The target is an HK97 gp10 family phage protein from Limosilactobacillus.

Target sequence: MSKNFVKLEGITELSNGLKDRTHMSDVKAIVKQNGAELQSKAQDNMDQAYTKGYSTGATKRSTSVRIADRGLTAIVGPHTKYFSYLEYGTRFMDAKPTLGPALTYQALRFVDQLNRLFM

Starting nanobody, numbered sequentially along the chain: QVQLQESGGGLVQAGGSLRLSCAKSGRTDSVKYMGWFRQAPGKEREFVAAIGLRDGYTNYADSVKGRFTILRDKGMNTAYLQMNSLEPEDTAVYYCAALAYDASRRSWRLFWGQGTQVTVSS

Predicted structure:
Amino acid sequence: MSKNFVKLEGITELSNGLKDRTHMSDVKAIVKQNGAELQSKAQDNMDQAYTKGYSTGATKRSTSVRIADRGLTAIVGPHTKYFSYLEYGTRFMDAKPTLGPALTYQALRFVDQLNRLFM
Amino acid sequence: QVQLQESGGGLVQAGGSLRLSCAKSGRTDSVKYMGWFRQAPGKEREFVAAIGLRDGYTNYADSVKGRFTILRDKGMNTAYLQMNSLEPEDTAVYYCAALAYDASRRSWRLFWGQGTQVTVSS
Repeated sequence: MSKNFVKLEGITELSNGLKDRTHMSDVKAIVKQNGAELQSKAQDNMDQAYTKGYSTGATKRSTSVRIADRGLTAIVGPHTKYFSYLEYGTRFMDAKPTLGPALTYQALRFVDQLNRLFM
Repeated sequence: QVQLQESGGGLVQAGGSLRLSCAKSGRTDSVKYMGWFRQAPGKEREFVAAIGLRDGYTNYADSVKGRFTILRDKGMNTAYLQMNSLEPEDTAVYYCAALAYDASRRSWRLFWGQGTQVTVSS
């Protein structure tokens, strides 16, 4: 069974010298913001990639962000049962990736923003 | 350690094309994503394009969709940015970025190139 979600993790071991409450609050803000951006980008990709109307609205609307690990992790993805068929395809349907490309976009932005905290 | 070397920048006429290259060297087998950012004078650095090296999935900023193409060369550790239909607004320093996952430290490492100037004249 494929997972419908990706995770953005603000690493608590990213810097041992930056465990004060000020930097942890900044990490949590970056996680929250990047989780929201990843959700939005995935939904935009769904608008562009899904051309059959019956499944695109439900998958897009089910796409959520959940904050976990006391604010240090964002978990993003859709909740429809058929998302994995859309993302990865079947023997009868070509893949229409949306969440994977969104992660490609967001991963560089996320780590760039975290690294700026340590400059 | 991952080192990035950009090339291919320069002066080009509006409507023209340019191809940027970014070669990675060093411990490159952990690099999972490559991309391009740009910074125009007086503006903040902005995302341009990214590619996942394993899955090949690409993504683009809205301002460059349909005009720019990011490509990879699996055998040569090089990412390319093909820039077509260039406009004066594309004038910027373009930076290659590589995102590597260090499994032993369970951390992501971000590496930047030195930047290459692209100037689009009207």

Every structure and binding effect here is a computer prediction, not a measurement.

Problem: True or false: W108N boosts the binder's affinity for the target.

Solution: True, predicted affinity goes up, and this variant becomes the reference. The CDR3 tryptophan only grazes target V111, while asparagine brushes V111 and N115, and binder A50 gains packing on target L108. The large ring was probably contributing little.

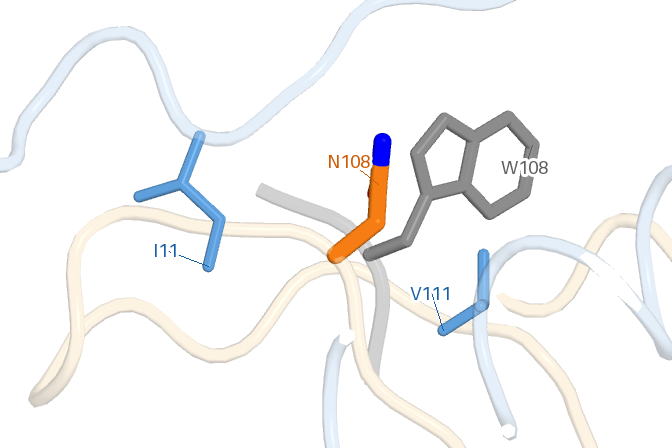
W108N near target I11 and V111, with the old side chain gray, the new one orange and target residues blue. Dashes in these pictures mark polar contacts in a single prediction; only those that persist from model to model count as bonds in the text.

Problem: How does M34P compare with the reference in affinity?

Solution: It is predicted to fall short and is dropped. The CDR1 methionine's light touch on target L108 disappears. Binder A50 and L99 also stop packing on that leucine, and L99 loses target A107, suggesting that proline distorts the supporting backbone.

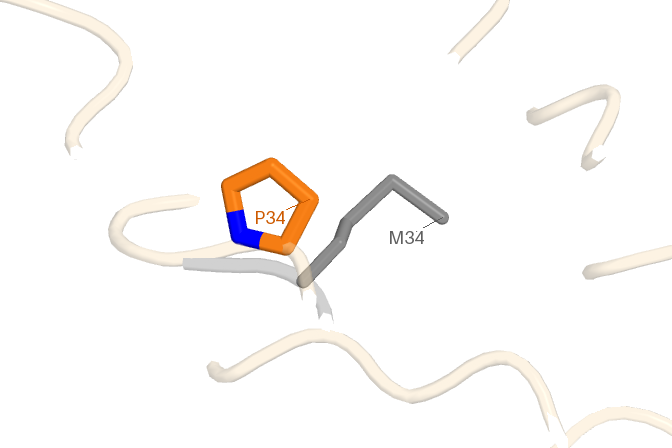
M34P, with no target residue close enough to draw.

Problem: Predict the effect of Y33E/Y57G/R106V/L110D on complex formation.

Solution: It is predicted to be strongly disfavoured, with no reliable binding arrangement. In the reference, which stays, Y33 lies against target T104, A107 and L108, Y57 against target P97, G100 and P101, and L110 against target V111 and D112. Binder R106 forms a salt bridge with target E13. Removing these side chains and bringing acids to a largely nonpolar surface is plausibly costly, though no single replacement can be blamed.

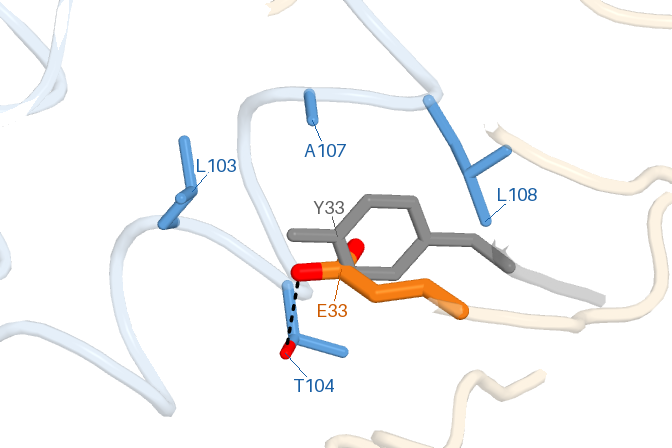
Y33E beside target L103, T104, A107 and L108.

Problem: Is I51A/Y57W/L99G/R105K a favourable change for binding?

Solution: No, the prediction is unfavourable, and the reference stands. In CDR2, A51 and W57 preserve their predecessors' contacts. In CDR3, K105 gains a salt bridge to target E13, but G99 gives up leucine's packing on target A107, L108 and V111. That loss may outweigh the gain, although it is not tested alone.

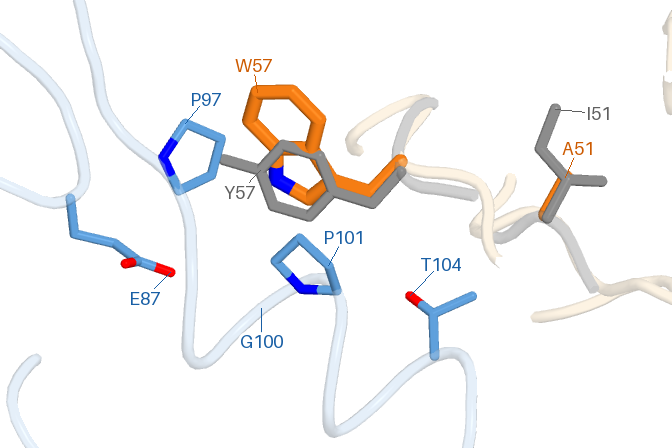
Y57W and I51A with target E87, P97, G100, P101 and T104.

Problem: Is L110W worth making?

Solution: Not here; binding is predicted to fall sharply, so the reference is unchanged. The CDR3 leucine packs against target V111 and D112, and its backbone hydrogen-bonds to target N115. With tryptophan, the binder cannot be placed confidently, perhaps because the ring does not fit this arrangement.

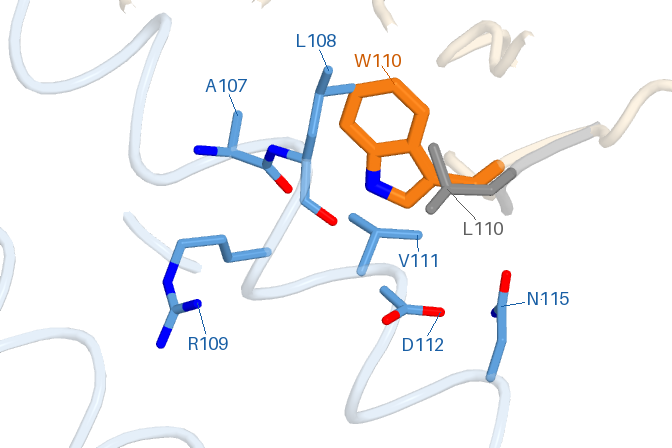
L110W laid onto the earlier design's pose, near target V111, D112 and N115.

Problem: Consider S104K. Does it raise, lower or preserve binding?

Solution: It roughly preserves predicted binding and is not adopted. Neither side chain at this CDR3 position makes a lasting contact, so the added charge apparently finds no partner.

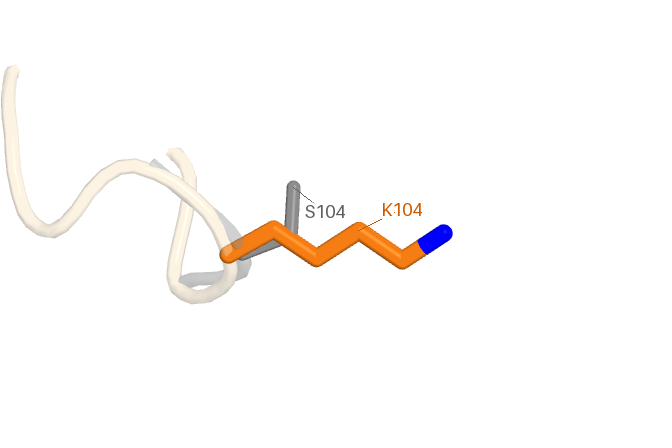
S104K, with no target residue within drawing range.

Problem: True or false: Y33F/G52N/D102A/L110W boosts affinity.

Solution: True, predicted affinity rises greatly, making this the reference. The binder shifts on the target. In CDR1, F33 keeps tyrosine's contacts and adds target L103, while W110 lies against target V111, L114 and N115. Binder N52 only skims target T104, and A102 has no steady contact. Binder R45 and N59 gain hydrogen bonds to target N115 and R109 respectively, though some contacts go, including binder F47 on target Y105.

Since L110W alone scores poorly, its companions may allow a placement that accommodates the ring. Which of them matters is unresolved.

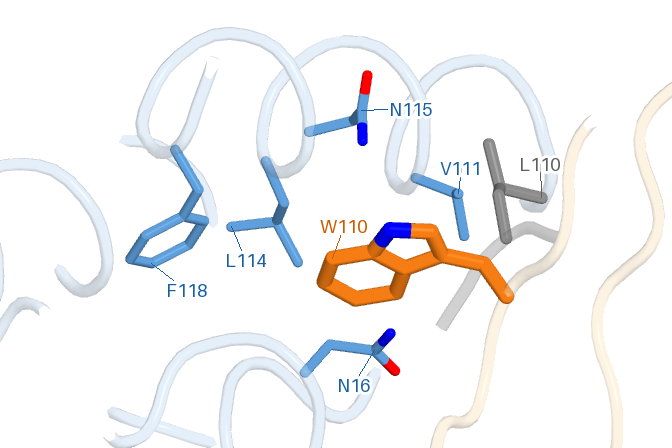
L110W with the old binder laid onto the new pose, near target V111, L114, N115 and F118.

Problem: How does Y57Q/N59I/L99R/S107A compare with the reference?

Solution: Its predicted binding falls far short, with no convincing complex, and it is discarded. In the reference, Y57 covers target P97, G100 and P101, N59 rests on target T104 and Y105 and hydrogen-bonds to target R109, and L99 meets target V111. Losing the ring, losing the hydrogen bond or burying a charge could each hurt.

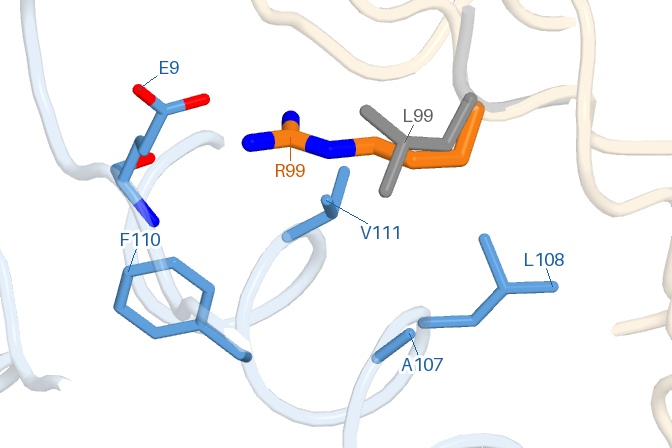
L99R laid onto the earlier design's pose, near target A107, L108, F110 and V111.

Problem: Predict what R106G does to complex formation.

Solution: It is predicted to be disfavoured, so the reference holds. This CDR3 arginine now lacks a stable contact, and glycine merely brushes target E9 and T12. Binder R109 loses its salt bridge to target E9, which suggests an indirect effect through the loop.

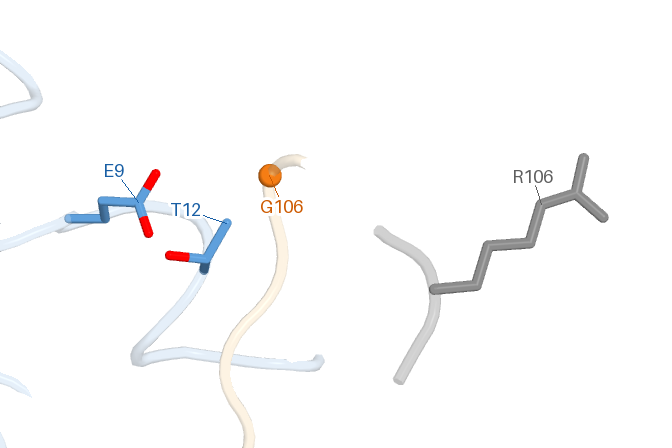
R106G with the old binder laid onto the new pose, near target E9 and T12.

Problem: Would you call N108L favourable for binding?

Solution: No, it is computed to be highly unfavourable and is left out. No dependable complex emerges, yet the reference's N108 has no steady target contact, so the contacts do not explain the result. Together with W108N, it hints that this position prefers a small polar residue to a hydrophobic one.

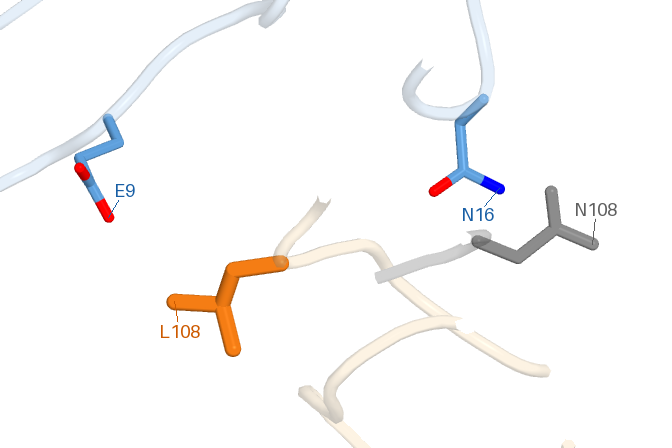
N108L laid onto the earlier design's pose, near target E9 and N16.

Problem: What about G35R/R106Y/S107V/R109T: is it worth making?

Solution: No; predicted binding drops steeply, and the reference remains. The binder sits differently, with R35 in CDR1 hydrogen-bonding to target N115, Y106 on target L103 and V107 on target E9. Binder T109 lacks arginine's salt bridge to target E9. New contacts need not mean a better interface, and a long side chain where glycine sat beside target L108 may force the rearrangement.

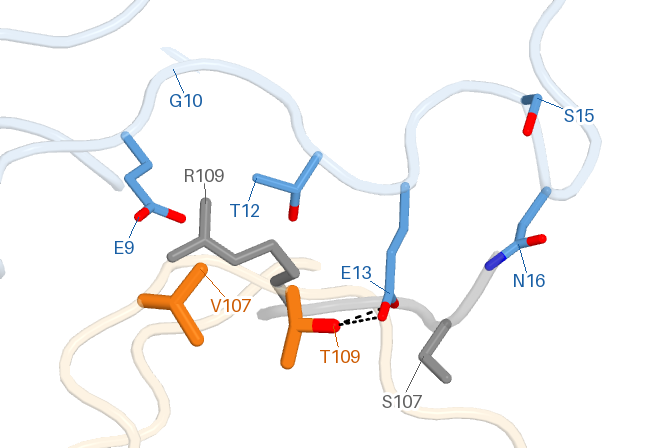
R109T and S107V with target E9, T12, E13 and N16.

Problem: Consider L53M/R106G. Does binding rise, fall or hold?

Solution: Predicted binding rises, and the pair enters the reference. Neither position contacts the target steadily, before or after. Instead, binder N108 gains a hydrogen bond to target E9, binder R109 trades E9 for target E13, and framework W112 gains packing on target V111. Because R106G alone does worse, L53M in CDR2 appears to make the difference, alone or in combination, by a route the contacts do not reveal.

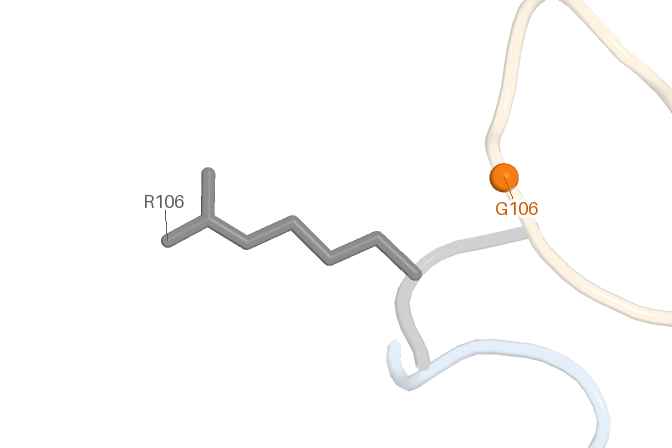
R106G with the old binder laid onto the new pose and no target residue near enough to draw.

Problem: True or false: S107K increases affinity.

Solution: False; predicted affinity stays about level, and serine is kept. Its hydrogen bond to the backbone of target T12 gives way to lysine packing on that residue, while binder N108 adds a backbone hydrogen bond to target E9. The exchange seems roughly even.

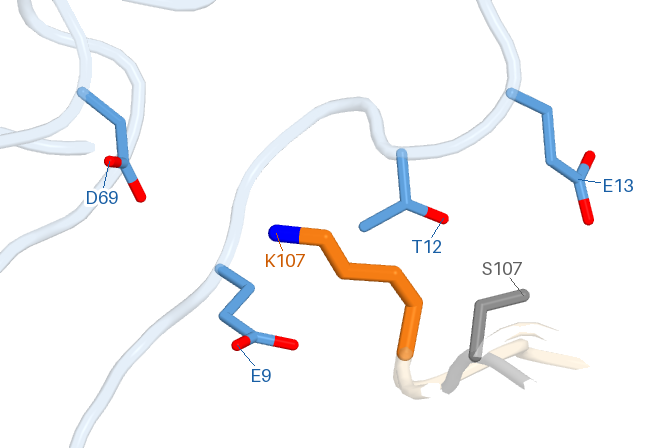
S107K with target E9, T12, E13 and D69.

Problem: How does K32N/R54N measure up to the reference?

Solution: It matches it closely in modelled affinity and is not retained. These CDR1 and CDR2 positions make no persistent contact either way, so their charges seem dispensable. A new backbone hydrogen bond between binder N108 and target E13 brings no evident benefit.

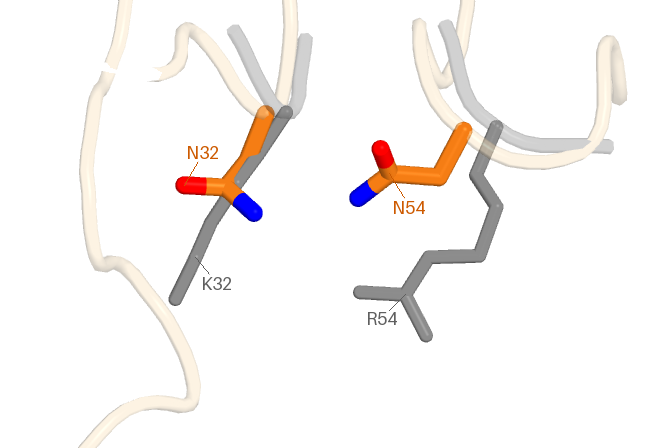
K32N and R54N, with no target residue close enough to show.

Problem: Predict how V31I/I51A affects complex formation.

Solution: It is predicted to be essentially unaffected, and the reference stays. Binder position 31 has no steady contact, and shortening I51 removes only a glancing touch on target T104.

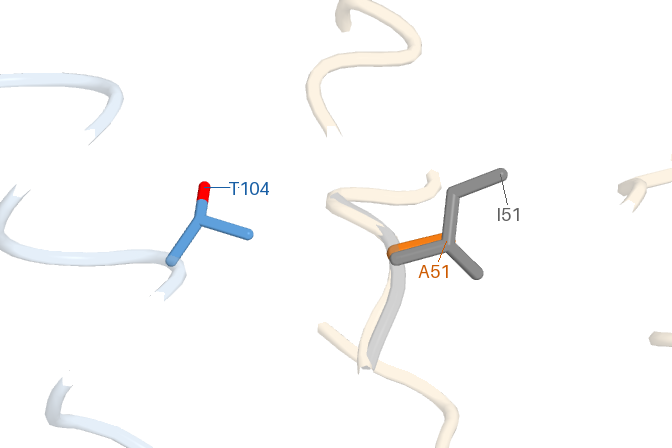
I51A near target T104.

Problem: Is G35K/N52I favourable for binding?

Solution: No, the prediction is strongly unfavourable, with no trustworthy placement, and the variant is set aside. Binder G35 and N52 lightly touch target L108 and T104 respectively. As with G35R, a long charged side chain may crowd the interface, but neither variant isolates position 35.

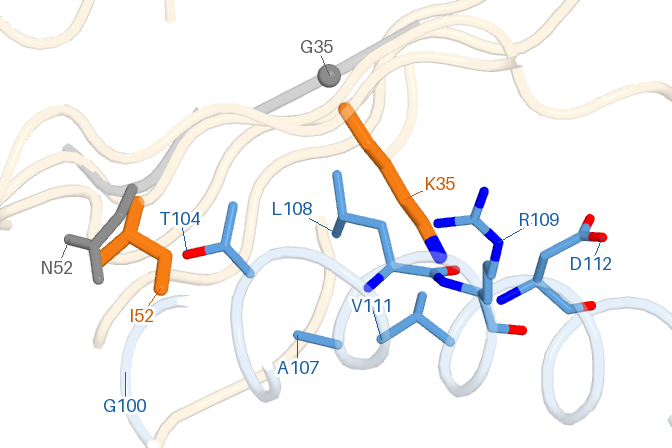
G35K and N52I laid onto the earlier design's pose, near target T104, A107 and L108.

The best design overall carries Y33F/G52N/L53M/D102A/R106G/W108N/L110W. It is predicted to bind far better than the start, through a confidently modelled interface.

Final sequence: QVQLQESGGGLVQAGGSLRLSCAKSGRTDSVKFMGWFRQAPGKEREFVAAINMRDGYTNYADSVKGRFTILRDKGMNTAYLQMNSLEPEDTAVYYCAALAYAASRGSNRWFWGQGTQVTVSS

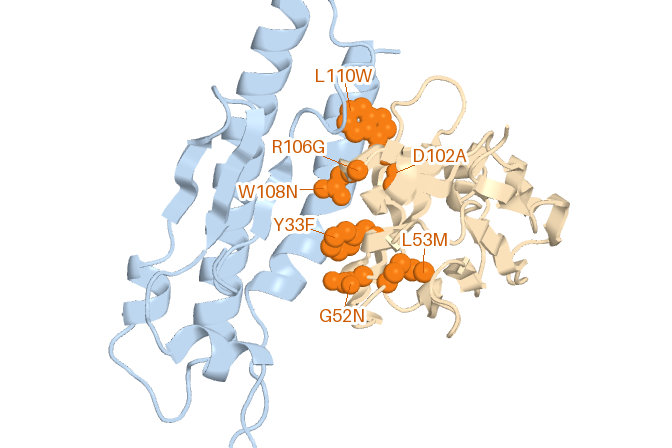
The whole final complex, with the target pale blue, the binder pale orange and side chains that differ from the start as orange spheres.

What, then, does this target want? The predictions favour aromatic cover for its helical surface: binder F33 on target L103, T104, A107 and L108, binder F37 on target L108, and binder W110 and W112 around target V111. Binder position 57 suits a ring against target P97 and P101.

Polar partners surround this core. Framework E44 and R45 form salt bridges with target R116 and D112 respectively, and binder N59 hydrogen-bonds to target R109. In CDR3, R105 and R109 pair with target E13, while the small polar S107 and N108 hydrogen-bond to target T12 and E9.

On the binder, the predictions argue against proline at 34 and a bulky hydrophobic residue at 108. Less certainly, because the replacements come in groups, they disfavour long positive side chains at 35, acids at 33 and 110, and loss of leucine at 99. They favour W110 and G106 only alongside their companion replacements, so neither should be assumed to help alone.